# Point mutations in a nanobody against a DUF86 domain-containing protein

The target is a bacterial DUF86 domain-containing protein.

Target sequence: MSRHARARLNDITLACDAISRYVDRADSNDEIVFDAIRLRLLEIGEAVKDLGPEMFSTEPGVPWREIARMRDHLAHRYFDTAHAVVNATARDDIPLLAAATERLLAGIDEN

Starting nanobody, numbered sequentially: QVQLVESGGGLVQAGGSLRLSCTASGRTDRIKYYAWFRQAPGKEREFLATVNWIGGNTYYMDSVKGRFTISRDKGKNTVYLQMDSLKPEDTAVYYCTASPWPATDYRYWGQGTQVTVSS

Structure prediction before any mutation:
């Protein structure tokens, strides 16, 4: 259903925007900032998992399967979610994910 | 179907240096990150450093920043870990890993190379 899909894609967009603000405004070594980014990453993984793989077929360059599985790793805290990994994700990947999500949203609006 | 082969481990005295290599082969077109982990006896696997294969950005854990340097050679499909000022607590099996996404399961692992630092 496109209403459900739009809502989840908007959730992803909002989380990406929040992560970008957190990284720009605070020292990336701040534990509060890292916890906030980790929460937003968890929300992204949850939304991607909820939508399923067919929603993302027009954006094969993004590793949606790995993003969906990210929630489980972050939620359990038994895996080393090092500050370096959080930094790499937030700085290198989140902008690309945001752009892909905007393209998916645009595709829903055209239909 | 990515294969990773580590080399360069060995025995070294405290304060010494080693350079680890990890050569990738197979279907590497979707791999965006390479990383080094280590596992000391009786301890959990520890992330050390990662490099973004495309852009070259590097990220390090505080415990090794300034002593370890990750780098890449795209022409050889090889990632390096230069380890300087080695300490006995750096003794571990070092693993190379590859992933399309850094905060997820590391699907592709090498078999590991032993580094032993004597005091």

All structures are model-generated, and effects on binding are predicted from them rather than measured.

## Design 1: Arg30Ser

The starting nanobody is the template, meaning the best design so far. Its CDR1 residue Arg30 hydrogen-bonds to the backbone of target Pro60. With Arg30Ser in place, predicted binding stays about level. Serine makes no persistent target contact, so the original bond appears dispensable. The template is unchanged.

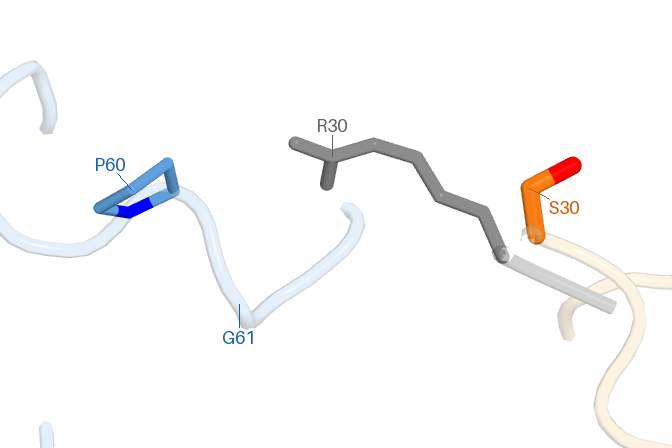
Arg30Ser beside target Pro60 and Gly61, with the old side chain in gray, the new one in orange and target residues in blue. In every panel, a dashed line is a polar contact in that particular model; the description keeps to bonds found in a majority of the models.

## Design 2: Asn57Leu

Asn57 in CDR2 lies against target Asp92 and hydrogen-bonds to it. Per the model, binding after Asn57Leu falls far below that of the template. Leucine only grazes Asp92, and binder Asp105 loses contact with target His73. A hydrocarbon side chain probably leaves the carboxylate short of a hydrogen-bond donor. Asn57 stays.

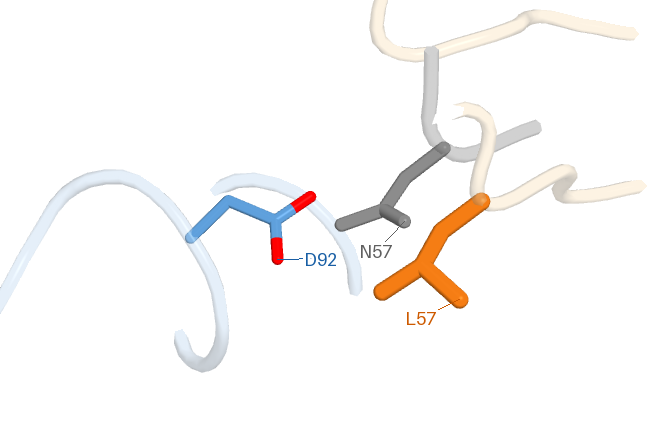
Asn57Leu beside target Asp92.

## Design 3: Trp101Tyr

Trp101 in CDR3 rests against target Pro63, Ile67 and Asp93. Provided Trp101Tyr is present, the binder's hold is predicted to loosen greatly. The complex cannot be modelled with confidence. Tyrosine is still aromatic, but its smaller ring may not cover the surface that the indole spans. The mutation is dropped.

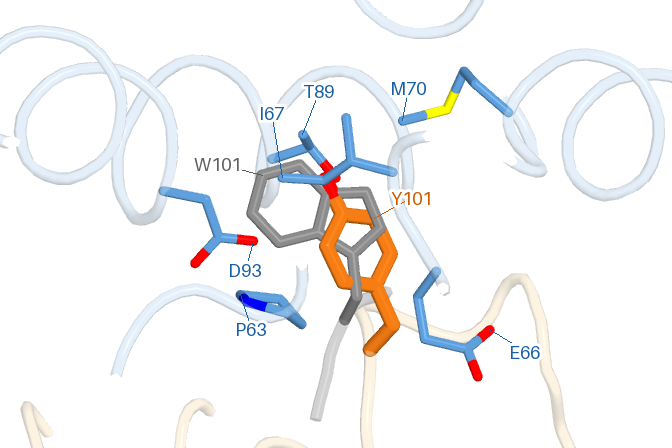
Trp101Tyr with target Pro63, Glu66, Ile67, Met70, Thr89 and Asp93.

## Design 4: Lys32Leu

Lys32 in CDR1 forms a salt bridge with target Asp93. In the case of Lys32Leu, predicted binding suffers badly. No reliable binding mode emerges, plausibly because a positive charge is removed from beside an acidic patch. Lys32 is retained.

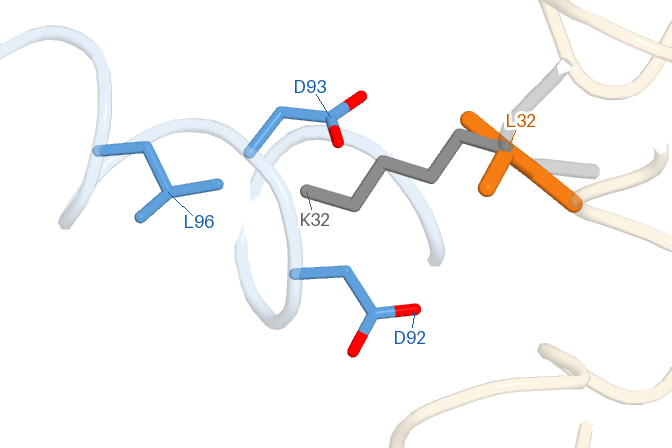
Lys32Leu near target Asp92, Asp93 and Leu96.

## Design 5: Tyr59Asn

Tyr59 in CDR2 lies along a target helix, covering Ala84, Asn87, Ala88 and Asp92 and hydrogen-bonding to Asp92. Incorporating Tyr59Asn is expected to reduce affinity sharply. The binder's placement becomes uncertain. Asparagine can donate hydrogen bonds, but probably lacks both the reach and the broad face of tyrosine. The template stands.

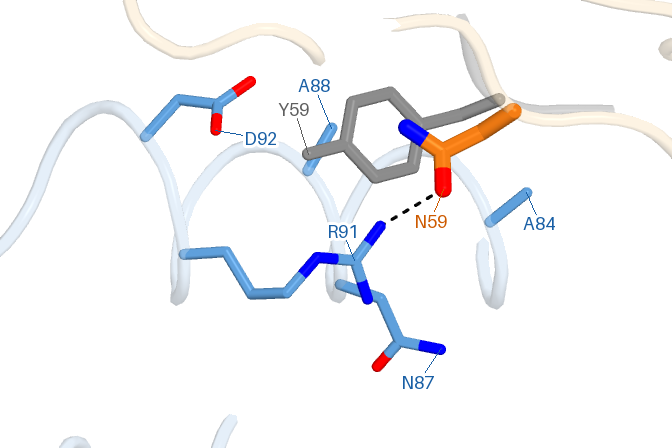
Tyr59Asn with target Ala84, Asn87, Ala88, Arg91 and Asp92.

## Design 6: Thr104Val

Thr104 in CDR3 makes only glancing contact with target Met70 and His73. The computed verdict on Thr104Val is essentially unchanged binding. Valine sits against target Met70, His73 and Val85, while binder Ala103 and Tyr106 gain contacts with target Ala88 and Val85, respectively. The contacts do not explain why this extra packing brings no benefit. Thr104 stays.

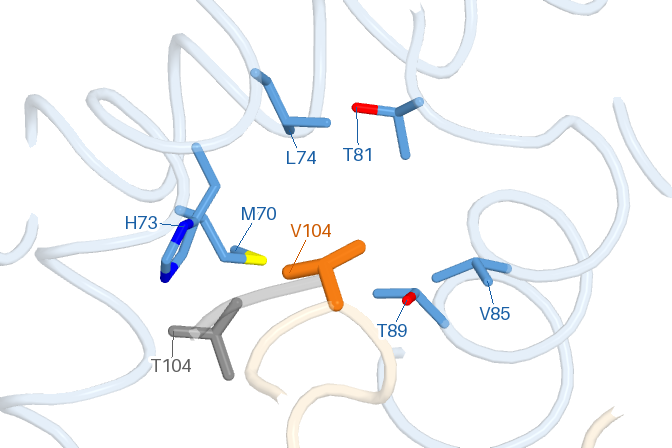
Thr104Val near target Met70, His73 and Val85, with the old binder superimposed on the new pose.

## Design 7: Tyr33Ser

Tyr33 in CDR1 rests on target Ala88 and Asp93, hydrogen-bonding to the Ala88 backbone and to Asp93. With Tyr33Ser in place, predicted binding falls steeply. The model finds no dependable arrangement of the two chains. Serine keeps a hydroxyl, but without the ring it probably cannot reach the same partners. The mutation is discarded.

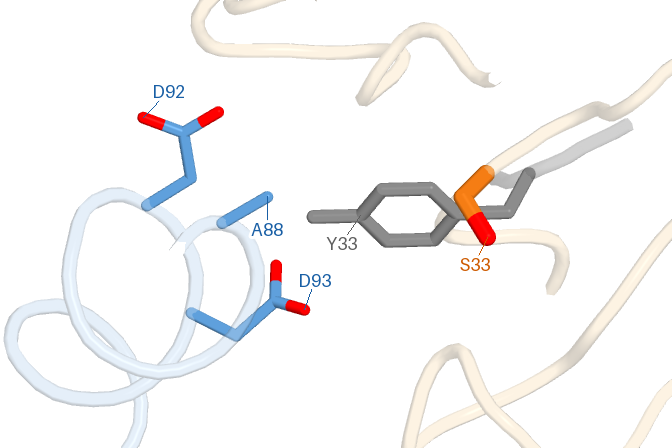
Tyr33Ser with target Ala88, Asp92 and Asp93.

## Design 8: Trp101Ser

Serine replaces the CDR3 tryptophan that contacts target Pro63, Ile67 and Asp93. Per the model, binding after Trp101Ser moves far downward, and the geometry of the complex is uncertain. Together with Trp101Tyr, this suggests that the site needs the large surface of the indole. Trp101 is kept.

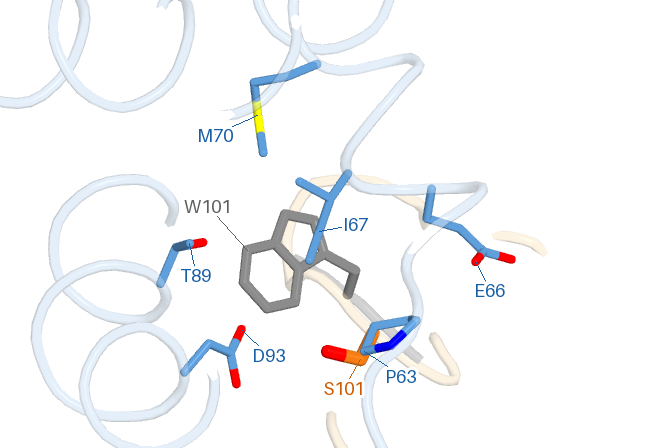
Trp101Ser with target Pro63, Glu66, Ile67, Met70, Thr89 and Asp93.

## Design 9: Tyr59Leu

Leucine replaces the CDR2 tyrosine that spans target Ala84 to Asp92. Provided Tyr59Leu is present, the predicted hold on the target weakens greatly. No trustworthy pose results. Hydrophobicity alone seems insufficient, since leucine offers neither a flat ring nor a donor for Asp92. The template is unchanged.

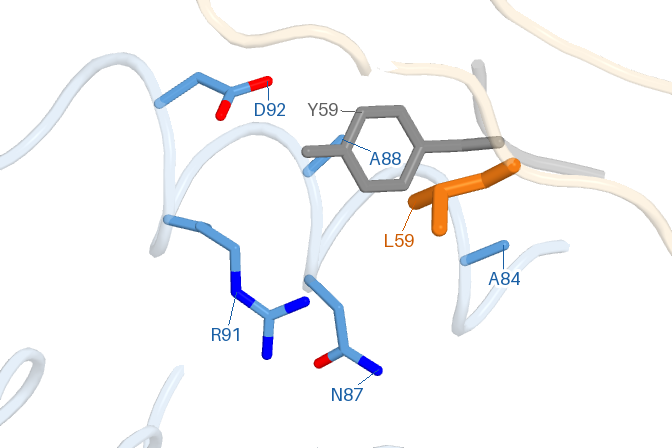
Tyr59Leu with target Ala84, Asn87, Ala88, Arg91 and Asp92.

## Design 10: Tyr33Ile

Isoleucine replaces the CDR1 tyrosine bonded to target Ala88 and Asp93. As for Tyr33Ile, modelled binding suffers severely, and the binder cannot be placed reliably. Serine supplies a hydroxyl and isoleucine nonpolar bulk, so the position may need both, or the length of the ring itself. Tyr33 stays.

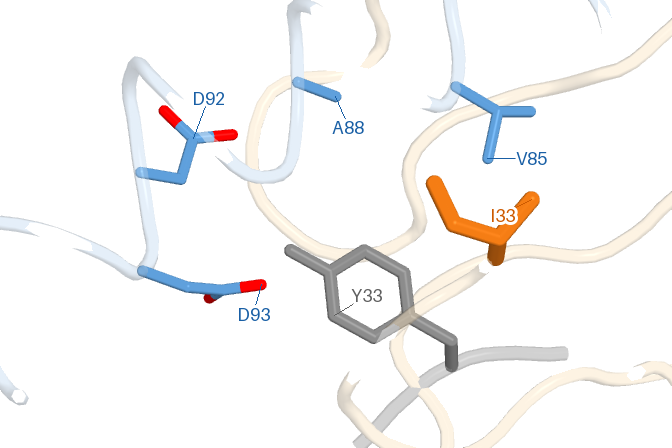
Tyr33Ile with target Val85, Ala88, Asp92 and Asp93.

## Design 11: Tyr59Phe

This CDR2 mutation removes only the hydroxyl that bonds to target Asp92. Incorporating Tyr59Phe is predicted to reduce affinity clearly, though less than asparagine or leucine does. Phenylalanine still covers target Ala84, Asn87, Ala88 and Asp92, but the hydrogen bond is gone. The series suggests that the ring secures the pose and the hydroxyl strengthens it. Tyr59 is retained.

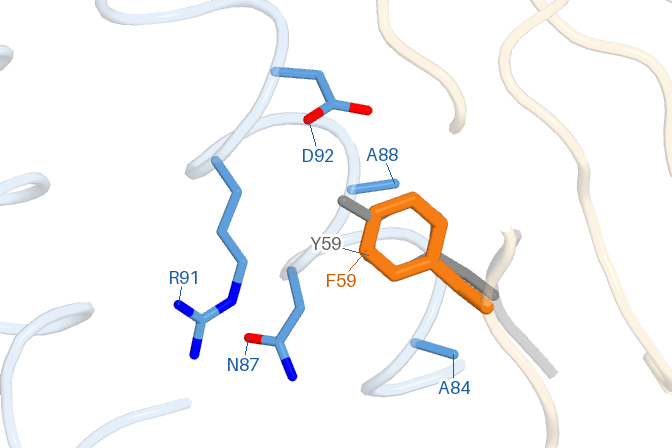
Tyr59Phe with target Ala84, Asn87, Ala88, Arg91 and Asp92.

## Design 12: Asn52Lys

Asn52 in CDR2 hydrogen-bonds to target Asp92. The computed verdict on Asn52Lys is greatly reduced binding, with no well-defined complex. Although lysine complements the acidic charge, it may be too long for a site shared with binder Asn57 and Tyr59. The mutation is dropped.

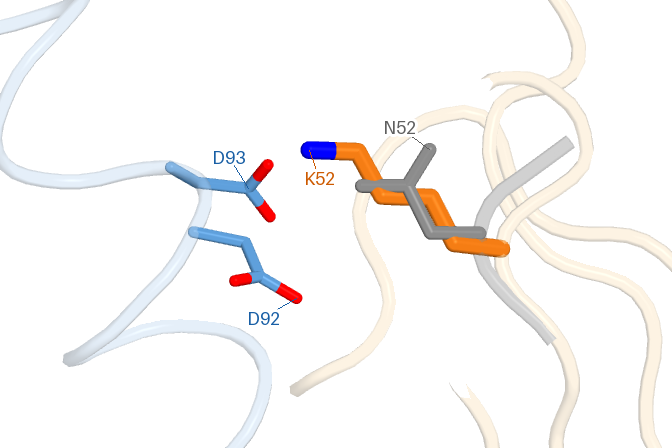
Asn52Lys near target Asp92 and Asp93.

## Design 13: Ala103Gly

Ala103 in CDR3 just brushes target Val85 and Thr89. With Ala103Gly in place, predicted binding falls sharply, and the pose is in doubt. Such light contacts hardly explain so large a loss, but glycine may also make the loop too flexible. The template stands.

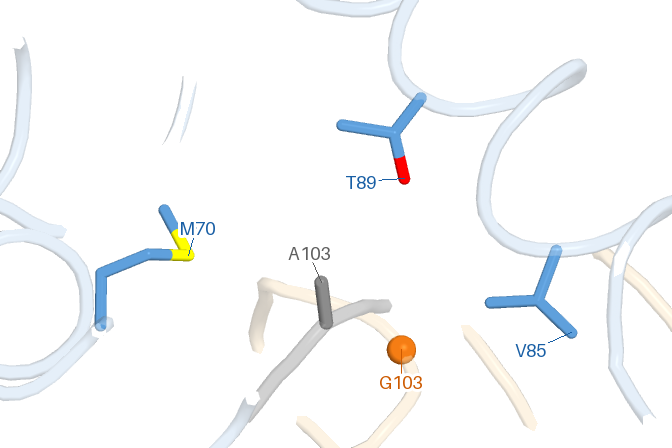
Ala103Gly near target Met70, Val85 and Thr89.

## Design 14: Ala103Leu

Leucine replaces the same CDR3 alanine at the edge of target Val85 and Thr89. Per the model, binding after Ala103Leu moves clearly upward. Leucine nestles among target Met70, Phe79, Val85 and Thr89, probably filling a largely hydrophobic pocket that alanine leaves open and glycine empties further. This design becomes the template.

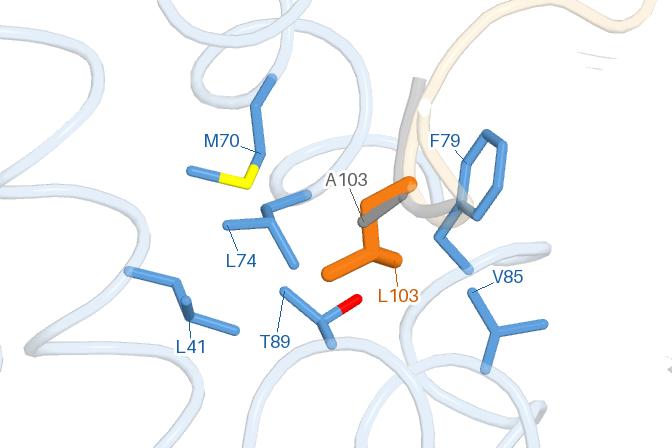
Ala103Leu among target Leu41, Met70, Leu74, Phe79, Val85 and Thr89.

## Design 15: Tyr33Thr

In the Leu103 template, Tyr33 of CDR1 touches and hydrogen-bonds to target Asp93. Provided Tyr33Thr is present, the binder's hold is expected to loosen greatly. Threonine keeps no lasting target contact, binder Asn52 loses its bond to target Asp92, and binder Glu44 approaches the like-charged target Asp80. As with serine and isoleucine, the side chain is probably too short. Tyr33 stays.

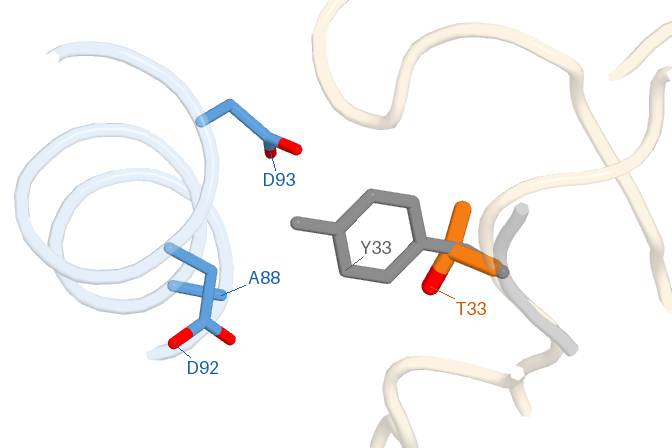
Tyr33Thr with target Ala88, Asp92 and Asp93.

## Design 16: Gly55Ser

Gly55 in CDR2 has no regular contact with the target. In the case of Gly55Ser, predicted binding is essentially unaffected. Serine only skims target Asp92, apparently too lightly to matter. The mutation is not carried forward.

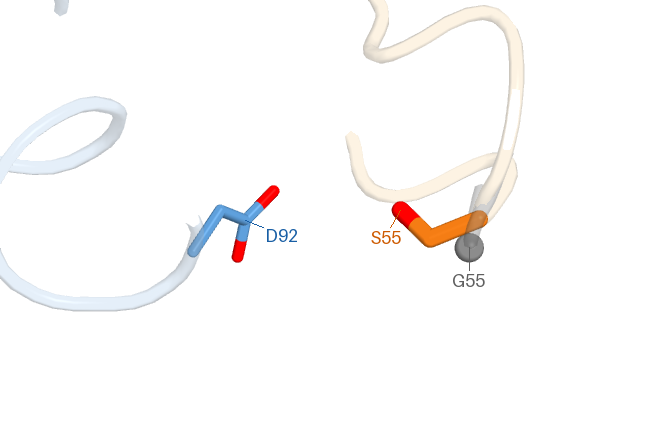
Gly55Ser near target Asp92.

## Design 17: Tyr106Trp

Tyr106 in CDR3 lies against target Phe79. Incorporating Tyr106Trp is predicted to boost affinity greatly. Tryptophan itself gives up the Phe79 contact and only grazes target Val85. Elsewhere, binder Lys32 meets target Pro63, and binder Tyr33 regains its packing and hydrogen bond with target Ala88. Binder Met61 and Pro102 lose contact with target Ala82 and Thr89, respectively.

The indole's own contacts do not explain the gain, which may come from reshaping CDR3 or reseating the binder. This design becomes the template.

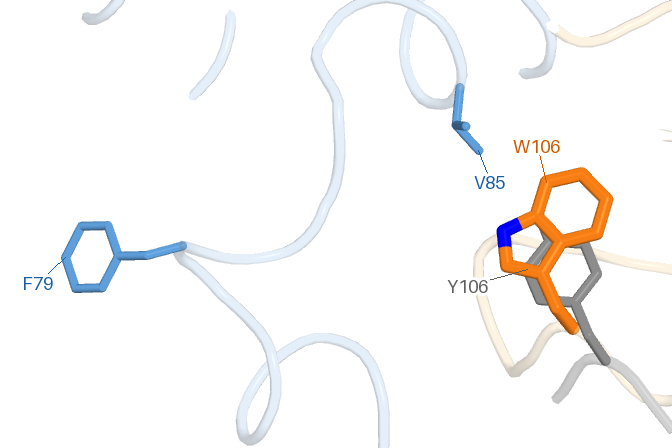
Tyr106Trp near target Phe79 and Val85.

## Final design

The best design is Ala103Leu/Tyr106Trp. It is predicted to bind far better than the starting nanobody, and its interface is modelled with confidence.

Final sequence: QVQLVESGGGLVQAGGSLRLSCTASGRTDRIKYYAWFRQAPGKEREFLATVNWIGGNTYYMDSVKGRFTISRDKGKNTVYLQMDSLKPEDTAVYYCTASPWPLTDWRYWGQGTQVTVSS

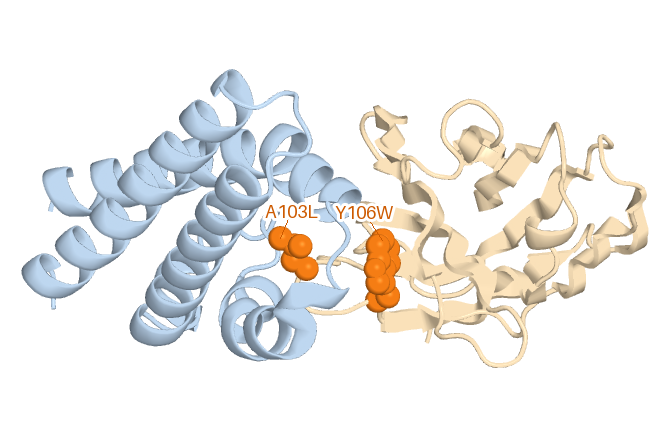
The whole final complex, with the target in pale blue, the binder in pale orange and the Ala103Leu/Tyr106Trp side chains as orange spheres.

## What this target wants from a binder

The predictions favor large nonpolar side chains in CDR3, set against the target's helices. In the final model, binder Trp101 covers target Pro63, Glu66, Ile67, Met70, Thr89 and Asp93, while binder Leu103 fits among target Leu41, Met70, Val85, Val86 and Thr89. Tryptophan is preferred to tyrosine at binder position 106, probably for indirect reasons.

Around target Ala88, Asp92 and Asp93, the predictions favor well-placed hydrogen-bond donors: tyrosines at binder positions 33 and 59 and asparagine at 57. Binder Lys32 and Asn52 also outperform the single replacement tried for each, although their original polar bonds do not appear in the final model.

That model also has salt bridges from binder Asp105 to target Arg69 and from binder Arg107 to target Glu66, as well as framework Phe47 against target Ala82, Ala84 and Val85. These binder positions remain untested. Binder positions 30, 55 and 104 each tolerate the substitution tried, without predicted gain.

The predictions argue against shrinking binder Tyr33, Tyr59 or Trp101, against leucine at 32 or 57, and against lysine at 52 or glycine at 103.